# Nanobody substitutions against a DUF2993 domain-containing protein

The target is a DUF2993 domain-containing protein from an Armatimonadota bacterium.

Target sequence: MEIQTLEGVVTEADMNWLLSRLVRPGSAVKQVSVSLIPGKILVSLDGDIPLIGSRTINAQLSPLLKDGKVYLTLEKLDVPLVPRSLVCAWVASQAKADYLSASGNELVVDVETLFSKVRLKATISRLDVHQGFISLSANHCEL

Starting nanobody, numbered sequentially along the chain: QVQLVESGGGLVQPGRSLRLSCAASGYTFSSNFMAWYRQAPGKQRELVASIAPSGSYNYADSVKGRFTISRDNGKNTVYLQMNSLKPEDTAVYYCNVLFSDYWGQGTQVTVSS

Modelled complex:
């Protein structure tokens, strides 16, 4: 039996709490924080960046849901002459996660794989970024 | 409607200090990156400093160690403390919501003997 739609909210505080637990001692990524504004995810990342050294990167990401995956386009950086594709590739390599990859100037989040980590089989069907939170829907939920 | 109002510009001698302020309204200040840009005559507008809601910041190499960006989320205000001013710092300084088209009208800073 298929469960209908689940609705969820992930607040800016929830995201920052989760990200803080993913930063490990000795990692090249030292700190990550996010802010959520309509249609955009703003990310501040402190770390030891290849070819650049220890630095803060402030970035704007635009999310797009496509085929059960969330494509996070890295639209803008406040560090001149840093290739966006380098940043995406580096972030993916540091995460060491099967649900996160890089493609050019995009990070790709396989949300179905991410859900499976908590024993939820579901397909994301909607993702909207609001002021201070993300609203999402998932279908075909199985426990 | 977004409004950004700069203040604190002026004419100063080399080696002196100025503090710029930018009062912001009409959007959620505490969720946004803020920035100072400057534009000297005949030059392109350049990023001087930026600051995240968390307080993490960047500086252009030309101002690093002399300028300090800060913010007060309770007052919806971003500041630029400019120390050890040089003639090459002469420009119109603009407050900006970083990565957006929202700009202040600018404040003139002139460093001259």
């Amino acid at each position: 039996m298929e469960i209908q739609t689940l609705e969820g909210v992930v607040t800016e505080a929830d995201m920052n709490w989760l990200l803080s637990r993913l930063v490990r001692p000795g990692s090249a990524v030292k700190q990550v924080s996010v802010s959520l504004i309509p249609g955009k995810i703003l990310v501040s990342l402190d770390g030891d960046i290849p070819l650049i050294g220890s630095r803060t990167i402030n970035a704007q990401l635009s999310p797009l849901l496509k085929d059960g995956k969330v494509y996070l386009t890295l639209e803008k950086l406040d560090v001149p002459l840093v290739p966006r594709s380098l940043v995406c590739a580096w972030v993916a390599s540091q995460a060491k996660a099967d649900y996160l990859s890089a493609s050019g100037n995009e990070l790709v989040v396989d949300v179905e794989t991410l859900f499976s980590k908590v024993r939820l089989k579901a397909t994301i069907s909607r993702l909207d970024v609001h002021q201070g939170f993300i609203s999402l829907s998932a279908n075909h939920c199985e426990l | 409607q977004v409004q950004l109002v700069e203040s604190g510009g002026g004419l100063v001698q080399p080696g002196r200090s100025l503090r710029l302020s930018c009062a912001a309204s009409g959007y959620t200040f505490s969720s946004n990156f803020m920035a100072w840009y400057r534009q000297a005559p005949g030059k392109q507008r350049e990023l001087v400093a930026s600051i995240a809601p968390s307080g993490s910041y960047n500086y252009a190499d030309s101002v690093k160690g002399r300028f300090t960006i800060s913010r007060d989320n309770g007052k919806n205000t971003v500041y630029l403390q400019m120390n050890s001013l040089k003639p090459e710092d002469t420009a119109v300084y603009y407050c900006n919501v970083l990565f957006s088209d929202y700009w202040g009208q600018g404040t003139q800073v002139t460093v001259s003997s």

Every structure and binding outcome here is a computed prediction, not a measurement.

## Round 1: Ser31→Phe and Ser56→Ile

Are these two substitutions good or bad for binding?

Result: Bad, with far weaker predicted binding. In the starting design, CDR1's Ser31 hydrogen-bonds to target Gln131, and CDR2's Ser56 grazes target Ser44, Asp46, Thr56 and Asn58. With both serines made bulky and hydrophobic, no reliable pose emerges, and this round cannot divide the blame.

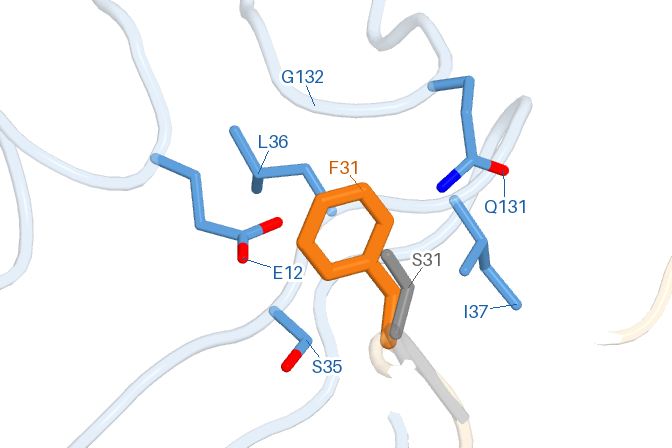
Ser31→Phe overlaid on the earlier pose near target Ile37 and Gln131, with the old side chain gray, the new orange and target residues blue. Here and below, any dashes link polar atoms that lie close in one sampled model; the text goes by what most predictions agree on, which may be fewer bonds.

## Round 2: Tyr59→Pro and Phe99→Pro

With these prolines, does the binder hold the target any differently?

Result: Yes, it is predicted to lose much of its hold. CDR2's Tyr59 only brushes target Arg55, but CDR3's Phe99 lies against target Asn58, Ala59, Gln60, Lys76, Leu77 and Asp78, with a backbone hydrogen bond to Lys76. Proline removes the aromatic rings and constrains the backbone, and either substitution could explain why the pose becomes uncertain.

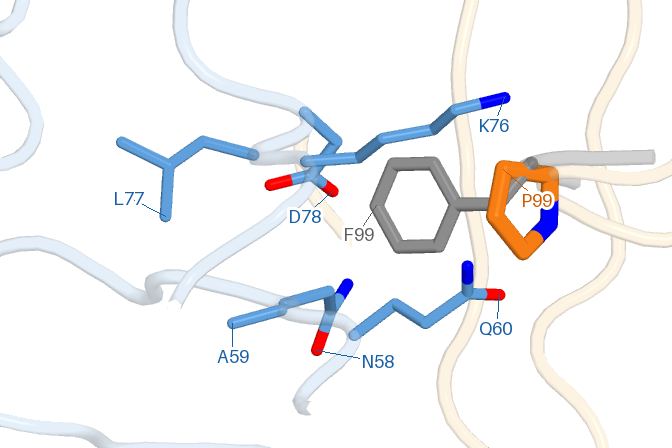
Phe99→Pro overlaid on the earlier pose near target Gln60, Lys76 and Leu77.

## Round 3: Thr28→Trp and Phe33→Asn

Would this CDR1 pair hurt how the binder sticks?

Result: Yes, it is predicted to hurt badly. Binder Thr28 rests on target Gln131, while Phe33 covers target Leu42, Val43, Asn58 and Ala59. The variant has no dependable pose. Asparagine probably suits that partly hydrophobic patch poorly, though tryptophan's bulk may also matter.

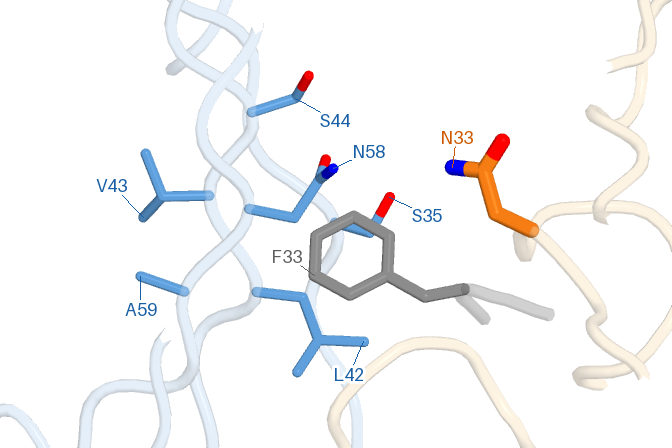
Phe33→Asn near target Leu42, Val43 and Asn58.

## Round 4: Ser56→Ile

Would this substitution alone make binding worse or better?

Result: Much worse, by prediction. Isoleucine turns serine's glancing contact into packing against target Gln31, Ser44 and Thr56. Other contacts rearrange: some appear, but binder Asn58 stops packing on target Asp78, and Phe33 leaves target Ala59. A branched hydrophobic group seems to fit these polar strand residues poorly, and could alone account for round 1.

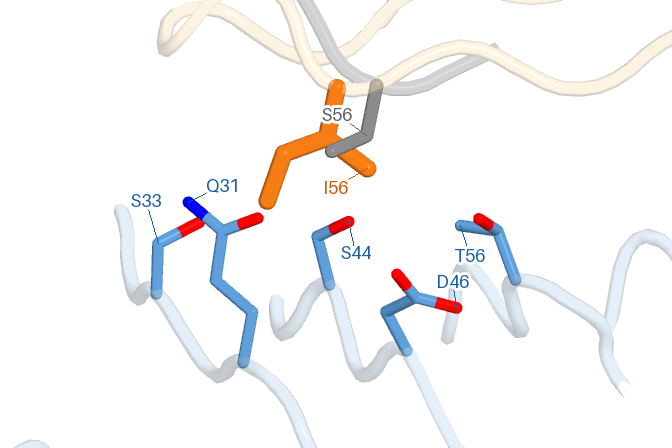
Ser56→Ile near target Gln31, Ser44 and Thr56.

## Round 5: Phe33→Val

Up, down or flat: where does this substitution send binding?

Result: Sharply down in the prediction, with no trustworthy pose. Valine stays hydrophobic but probably cannot span target Leu42, Val43, Asn58 and Ala59 as the ring does.

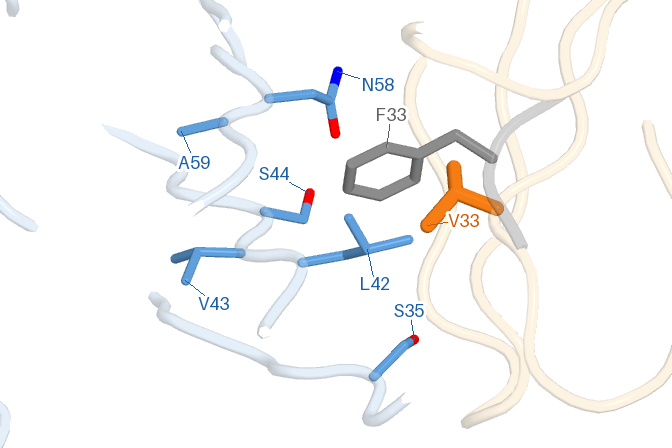
Phe33→Val near target Leu42, Val43 and Ala59.

## Round 6: Phe99→Lys

How would lysine here change engagement with the target?

Result: It greatly weakens predicted engagement, leaving the pose unresolved. A flexible, charged chain replaces the ring packed against target Ala59, Leu77 and their neighbors. Any attraction to target Asp78 apparently cannot make up for that.

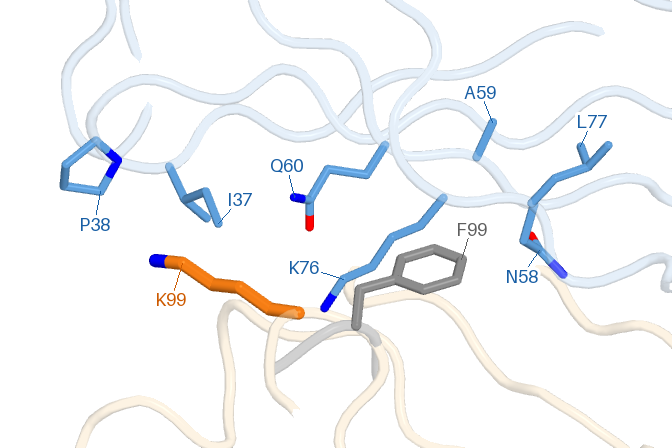
Phe99→Lys near target Gln60, Lys76 and Leu77.

## Round 7: Pro53→Val

Is this CDR2 substitution good or bad for binding?

Result: Good, with stronger predicted binding. Both proline and valine just graze target Ser35, and binder Phe33 loses its packing on target Ala59, so the contacts do not explain the gain. Removing proline may let the loop settle differently. Val53 enters the working design, the baseline for the next round.

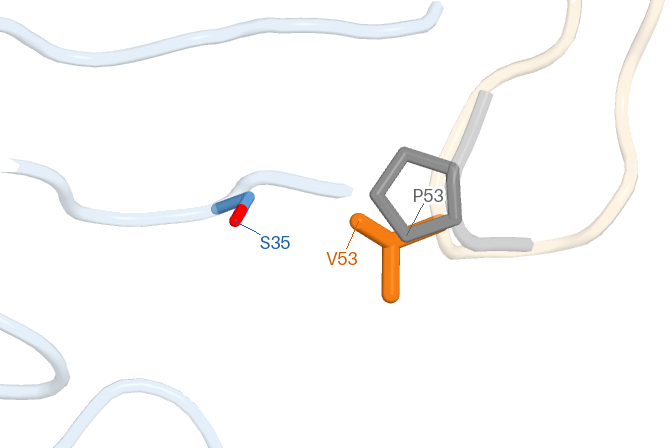
Pro53→Val beside target Ser35.

## Round 8: Ser50→Ala

With alanine here, does the binder hold on any differently?

Result: Yes, its predicted hold is far weaker. CDR2's Ser50 packs against and hydrogen-bonds to Asp78 in a target loop. Alanine lacks only the hydroxyl, yet no convincing pose remains, suggesting that this hydrogen bond is an anchor.

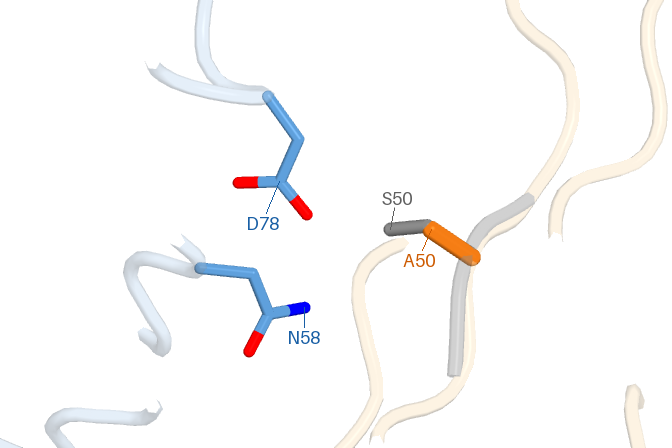
Ser50→Ala overlaid on the earlier pose near target Asn58 and Asp78.

## Round 9: Phe99→Ile

Would isoleucine here hurt how the binder sticks?

Result: Yes, severe harm is predicted, and the binder cannot be placed reliably. Hydrophobicity alone seems insufficient: a shorter, branched side chain probably cannot cover the target's Asn58–Gln60 and Lys76–Asp78 stretches as a flat ring does.

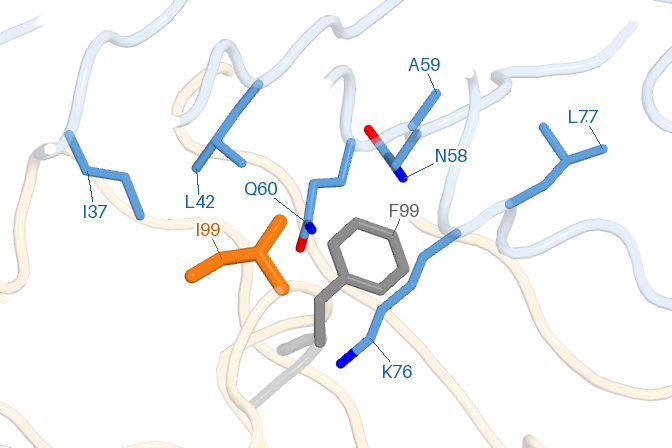
Phe99→Ile near target Ala59, Gln60 and Leu77.

## Round 10: Phe99→Tyr

Would tyrosine make binding worse or better?

Result: Far worse in the model, with no credible pose. The ring survives, but its added hydroxyl may crowd the site around target Ala59 and Leu77 or be buried without a partner. Together, the substitutions at binder position 99 suggest a close fit to phenylalanine.

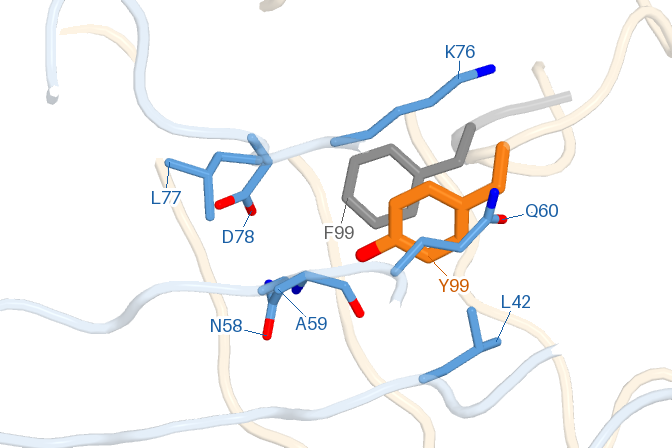
Phe99→Tyr overlaid on the earlier pose near target Leu42, Ala59 and Leu77.

## Round 11: Ser54→Asp and Asn58→Leu

Does this CDR2 pair send binding up, down or leave it flat?

Result: Predicted binding goes far down, and the pose is uncertain. In the working design, Ser54 hydrogen-bonds to target Ser33, while binder Asn58 bonds to target Arg55, Asp78 and the Thr56 backbone. Leucine's side chain cannot make those bonds, a plausible cause, although Asp54 is not tested separately.

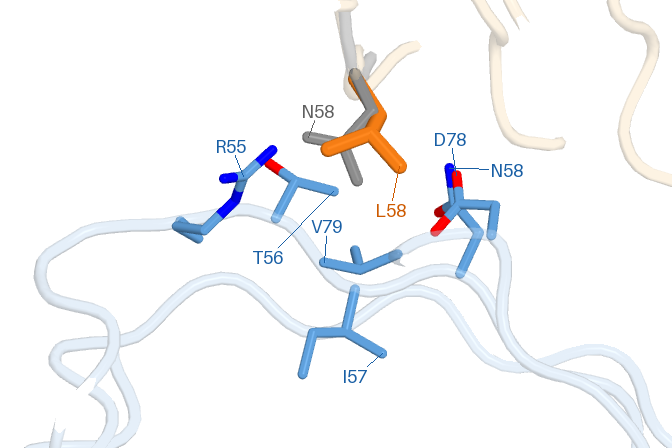
Asn58→Leu overlaid on the earlier pose near target Arg55, Thr56 and Asp78.

## Round 12: Asn32→Ile and Ser54→His

How would these substitutions change engagement?

Result: They weaken predicted engagement. CDR1's Asn32 skims target Ser35, Ile37 and Leu42; isoleucine skims only the last two. His54 trades the hydrogen bond to target Ser33 for faint contact with it and target Asn16. Neither gains firm packing, and their effects cannot be separated.

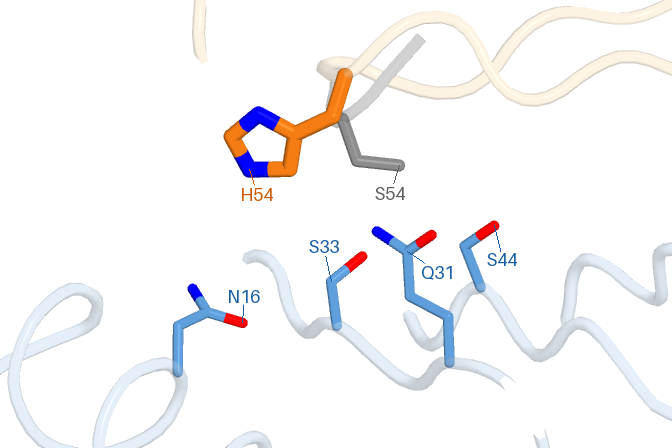
Ser54→His near target Asn16 and Ser33.

## Round 13: Ser54→Gly and Tyr59→Lys

Is this CDR2 pair good or bad for binding?

Result: Good, as predicted binding improves. Gly54 gives up the hydrogen bond to target Ser33, so that bond appears dispensable. Binder position 59 has no persistent target contact before or after. The contacts leave the gain unexplained, and neither substitution can claim it alone. Both join Val53 in the working design.

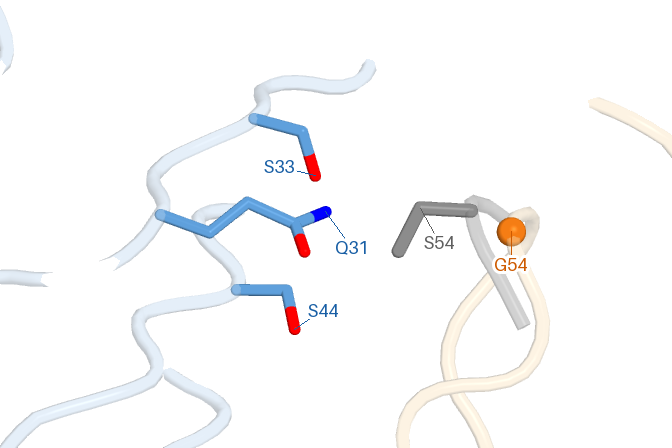
Ser54→Gly near target Gln31, Ser33 and Ser44.

## Round 14: Ser31→Gly

With glycine here, does the binder hold on any differently?

Result: Not really; predicted binding is about the same. Ser31's hydrogen bond to target Gln131 goes, as does Thr28's packing there. In apparent compensation, Gly31's backbone bonds to target Ser35, binder Ser30's backbone bonds to Gln131, and Phe33 reaches target Ser44. The working design keeps Ser31.

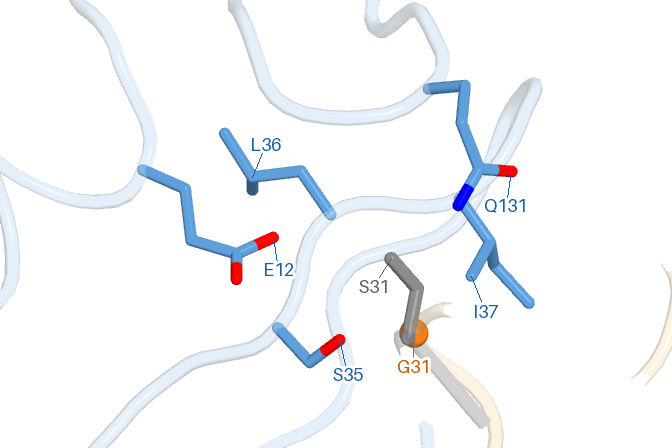
Ser31→Gly near target Ser35 and Gln131.

## Round 15: Val53→Ile and Tyr57→Lys

Would this CDR2 pair hurt how the binder sticks?

Result: Yes, it is predicted to hurt greatly. Ile53 packs against target Ser35, which valine only grazes. Tyr57 brushes target Thr56 and Asn58, whereas Lys57's backbone hydrogen-bonds to Thr56. Despite further new contacts, binder Asn58 loses its packing and hydrogen bond with target Thr56. That loss may matter, but neither substitution is isolated.

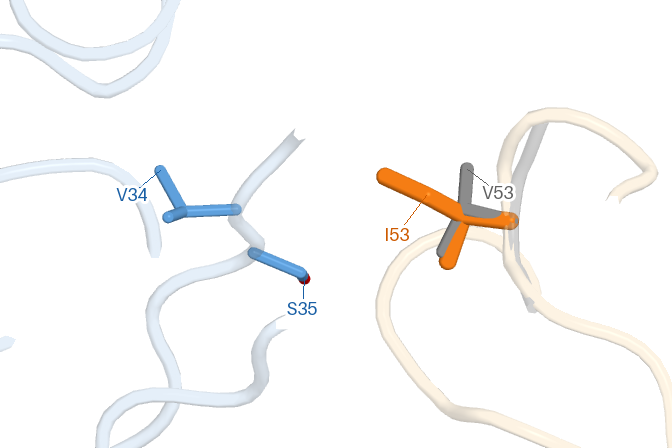
Val53→Ile near target Val34 and Ser35.

## Round 16: Ser56→Thr

Would one extra methyl group make binding worse or better?

Result: Worse, by prediction. Binder Ser56 now packs against target Thr56; threonine instead hydrogen-bonds to target Ser44. Binder Asn58 swaps its bond to the target's Thr56 backbone for one to the Asp78 backbone. As with isoleucine, branching at position 56 seems to disturb neighboring contacts.

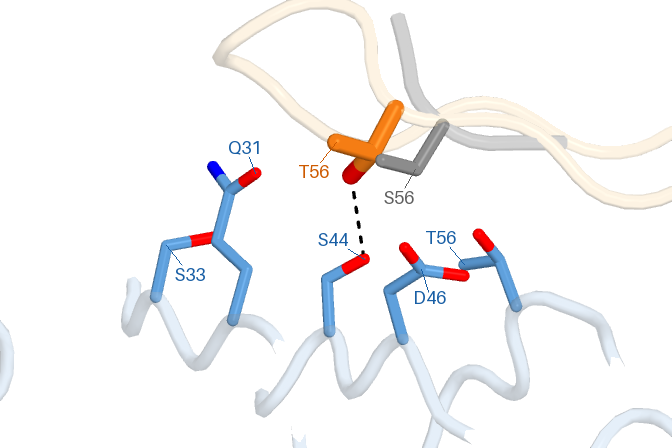
Ser56→Thr near target Ser44, Asp46 and Thr56.

## Round 17: Ser31→Met and Tyr57→Phe

Up, down or flat: where does this pair send binding?

Result: Steeply down in the prediction. Met31 packs against target Gln131 in place of serine's hydrogen bond, and binder Thr28 loses its packing there. Phe57 brushes target Thr56 but no longer target Asn58. Gly31 shows that the serine bond is replaceable, so methionine's bulk or tyrosine's missing hydroxyl may be responsible.

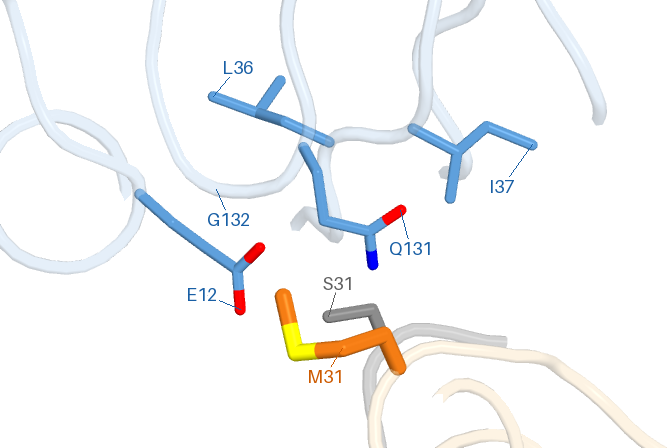
Ser31→Met near target Ile37 and Gln131.

## What this target wants from a binder

The best design comes from round 13. It carries Pro53→Val, Ser54→Gly and Tyr59→Lys, has a confidently modelled interface, and is predicted to bind better than the start.

Final sequence: QVQLVESGGGLVQPGRSLRLSCAASGYTFSSNFMAWYRQAPGKQRELVASIAVGGSYNKADSVKGRFTISRDNGKNTVYLQMNSLKPEDTAVYYCNVLFSDYWGQGTQVTVSS

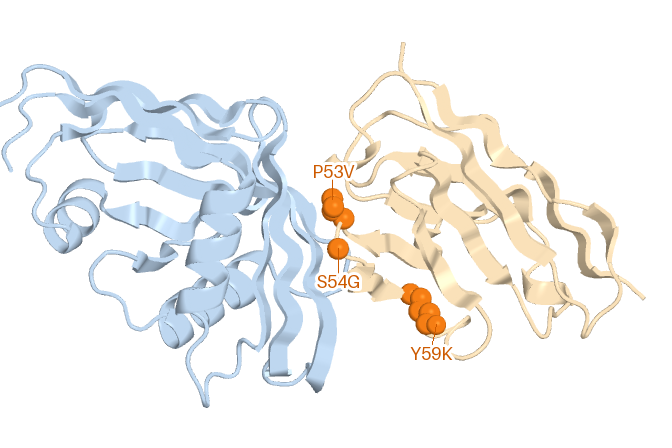
The final complex, with the target pale blue, the binder pale orange and side chains that differ from the start as orange spheres.

The predictions favor two phenylalanines on the target's strands: binder Phe33 against target Leu42, Val43 and Asn58, and Phe99 across target Asn58–Gln60 and Lys76–Asp78. They also favor polar partners for target Asp78, which framework Leu47 packs against: a hydroxyl at binder position 50 and, on less direct evidence, an amide at 58 that also bonds to target Arg55 and the Thr56 backbone.

Small residues suit the edges, with serine at binder position 56 and serine or glycine at 31, near target Gln131. The predicted gains come from CDR2 positions left with little or no target contact: Val53, and Gly54 together with Lys59.

The predictions argue against replacing either phenylalanine, removing Ser50's hydroxyl or branching position 56. They also caution against chasing new contacts, which repeatedly accompany weaker modelled binding when binder Asn58's existing ones are disturbed.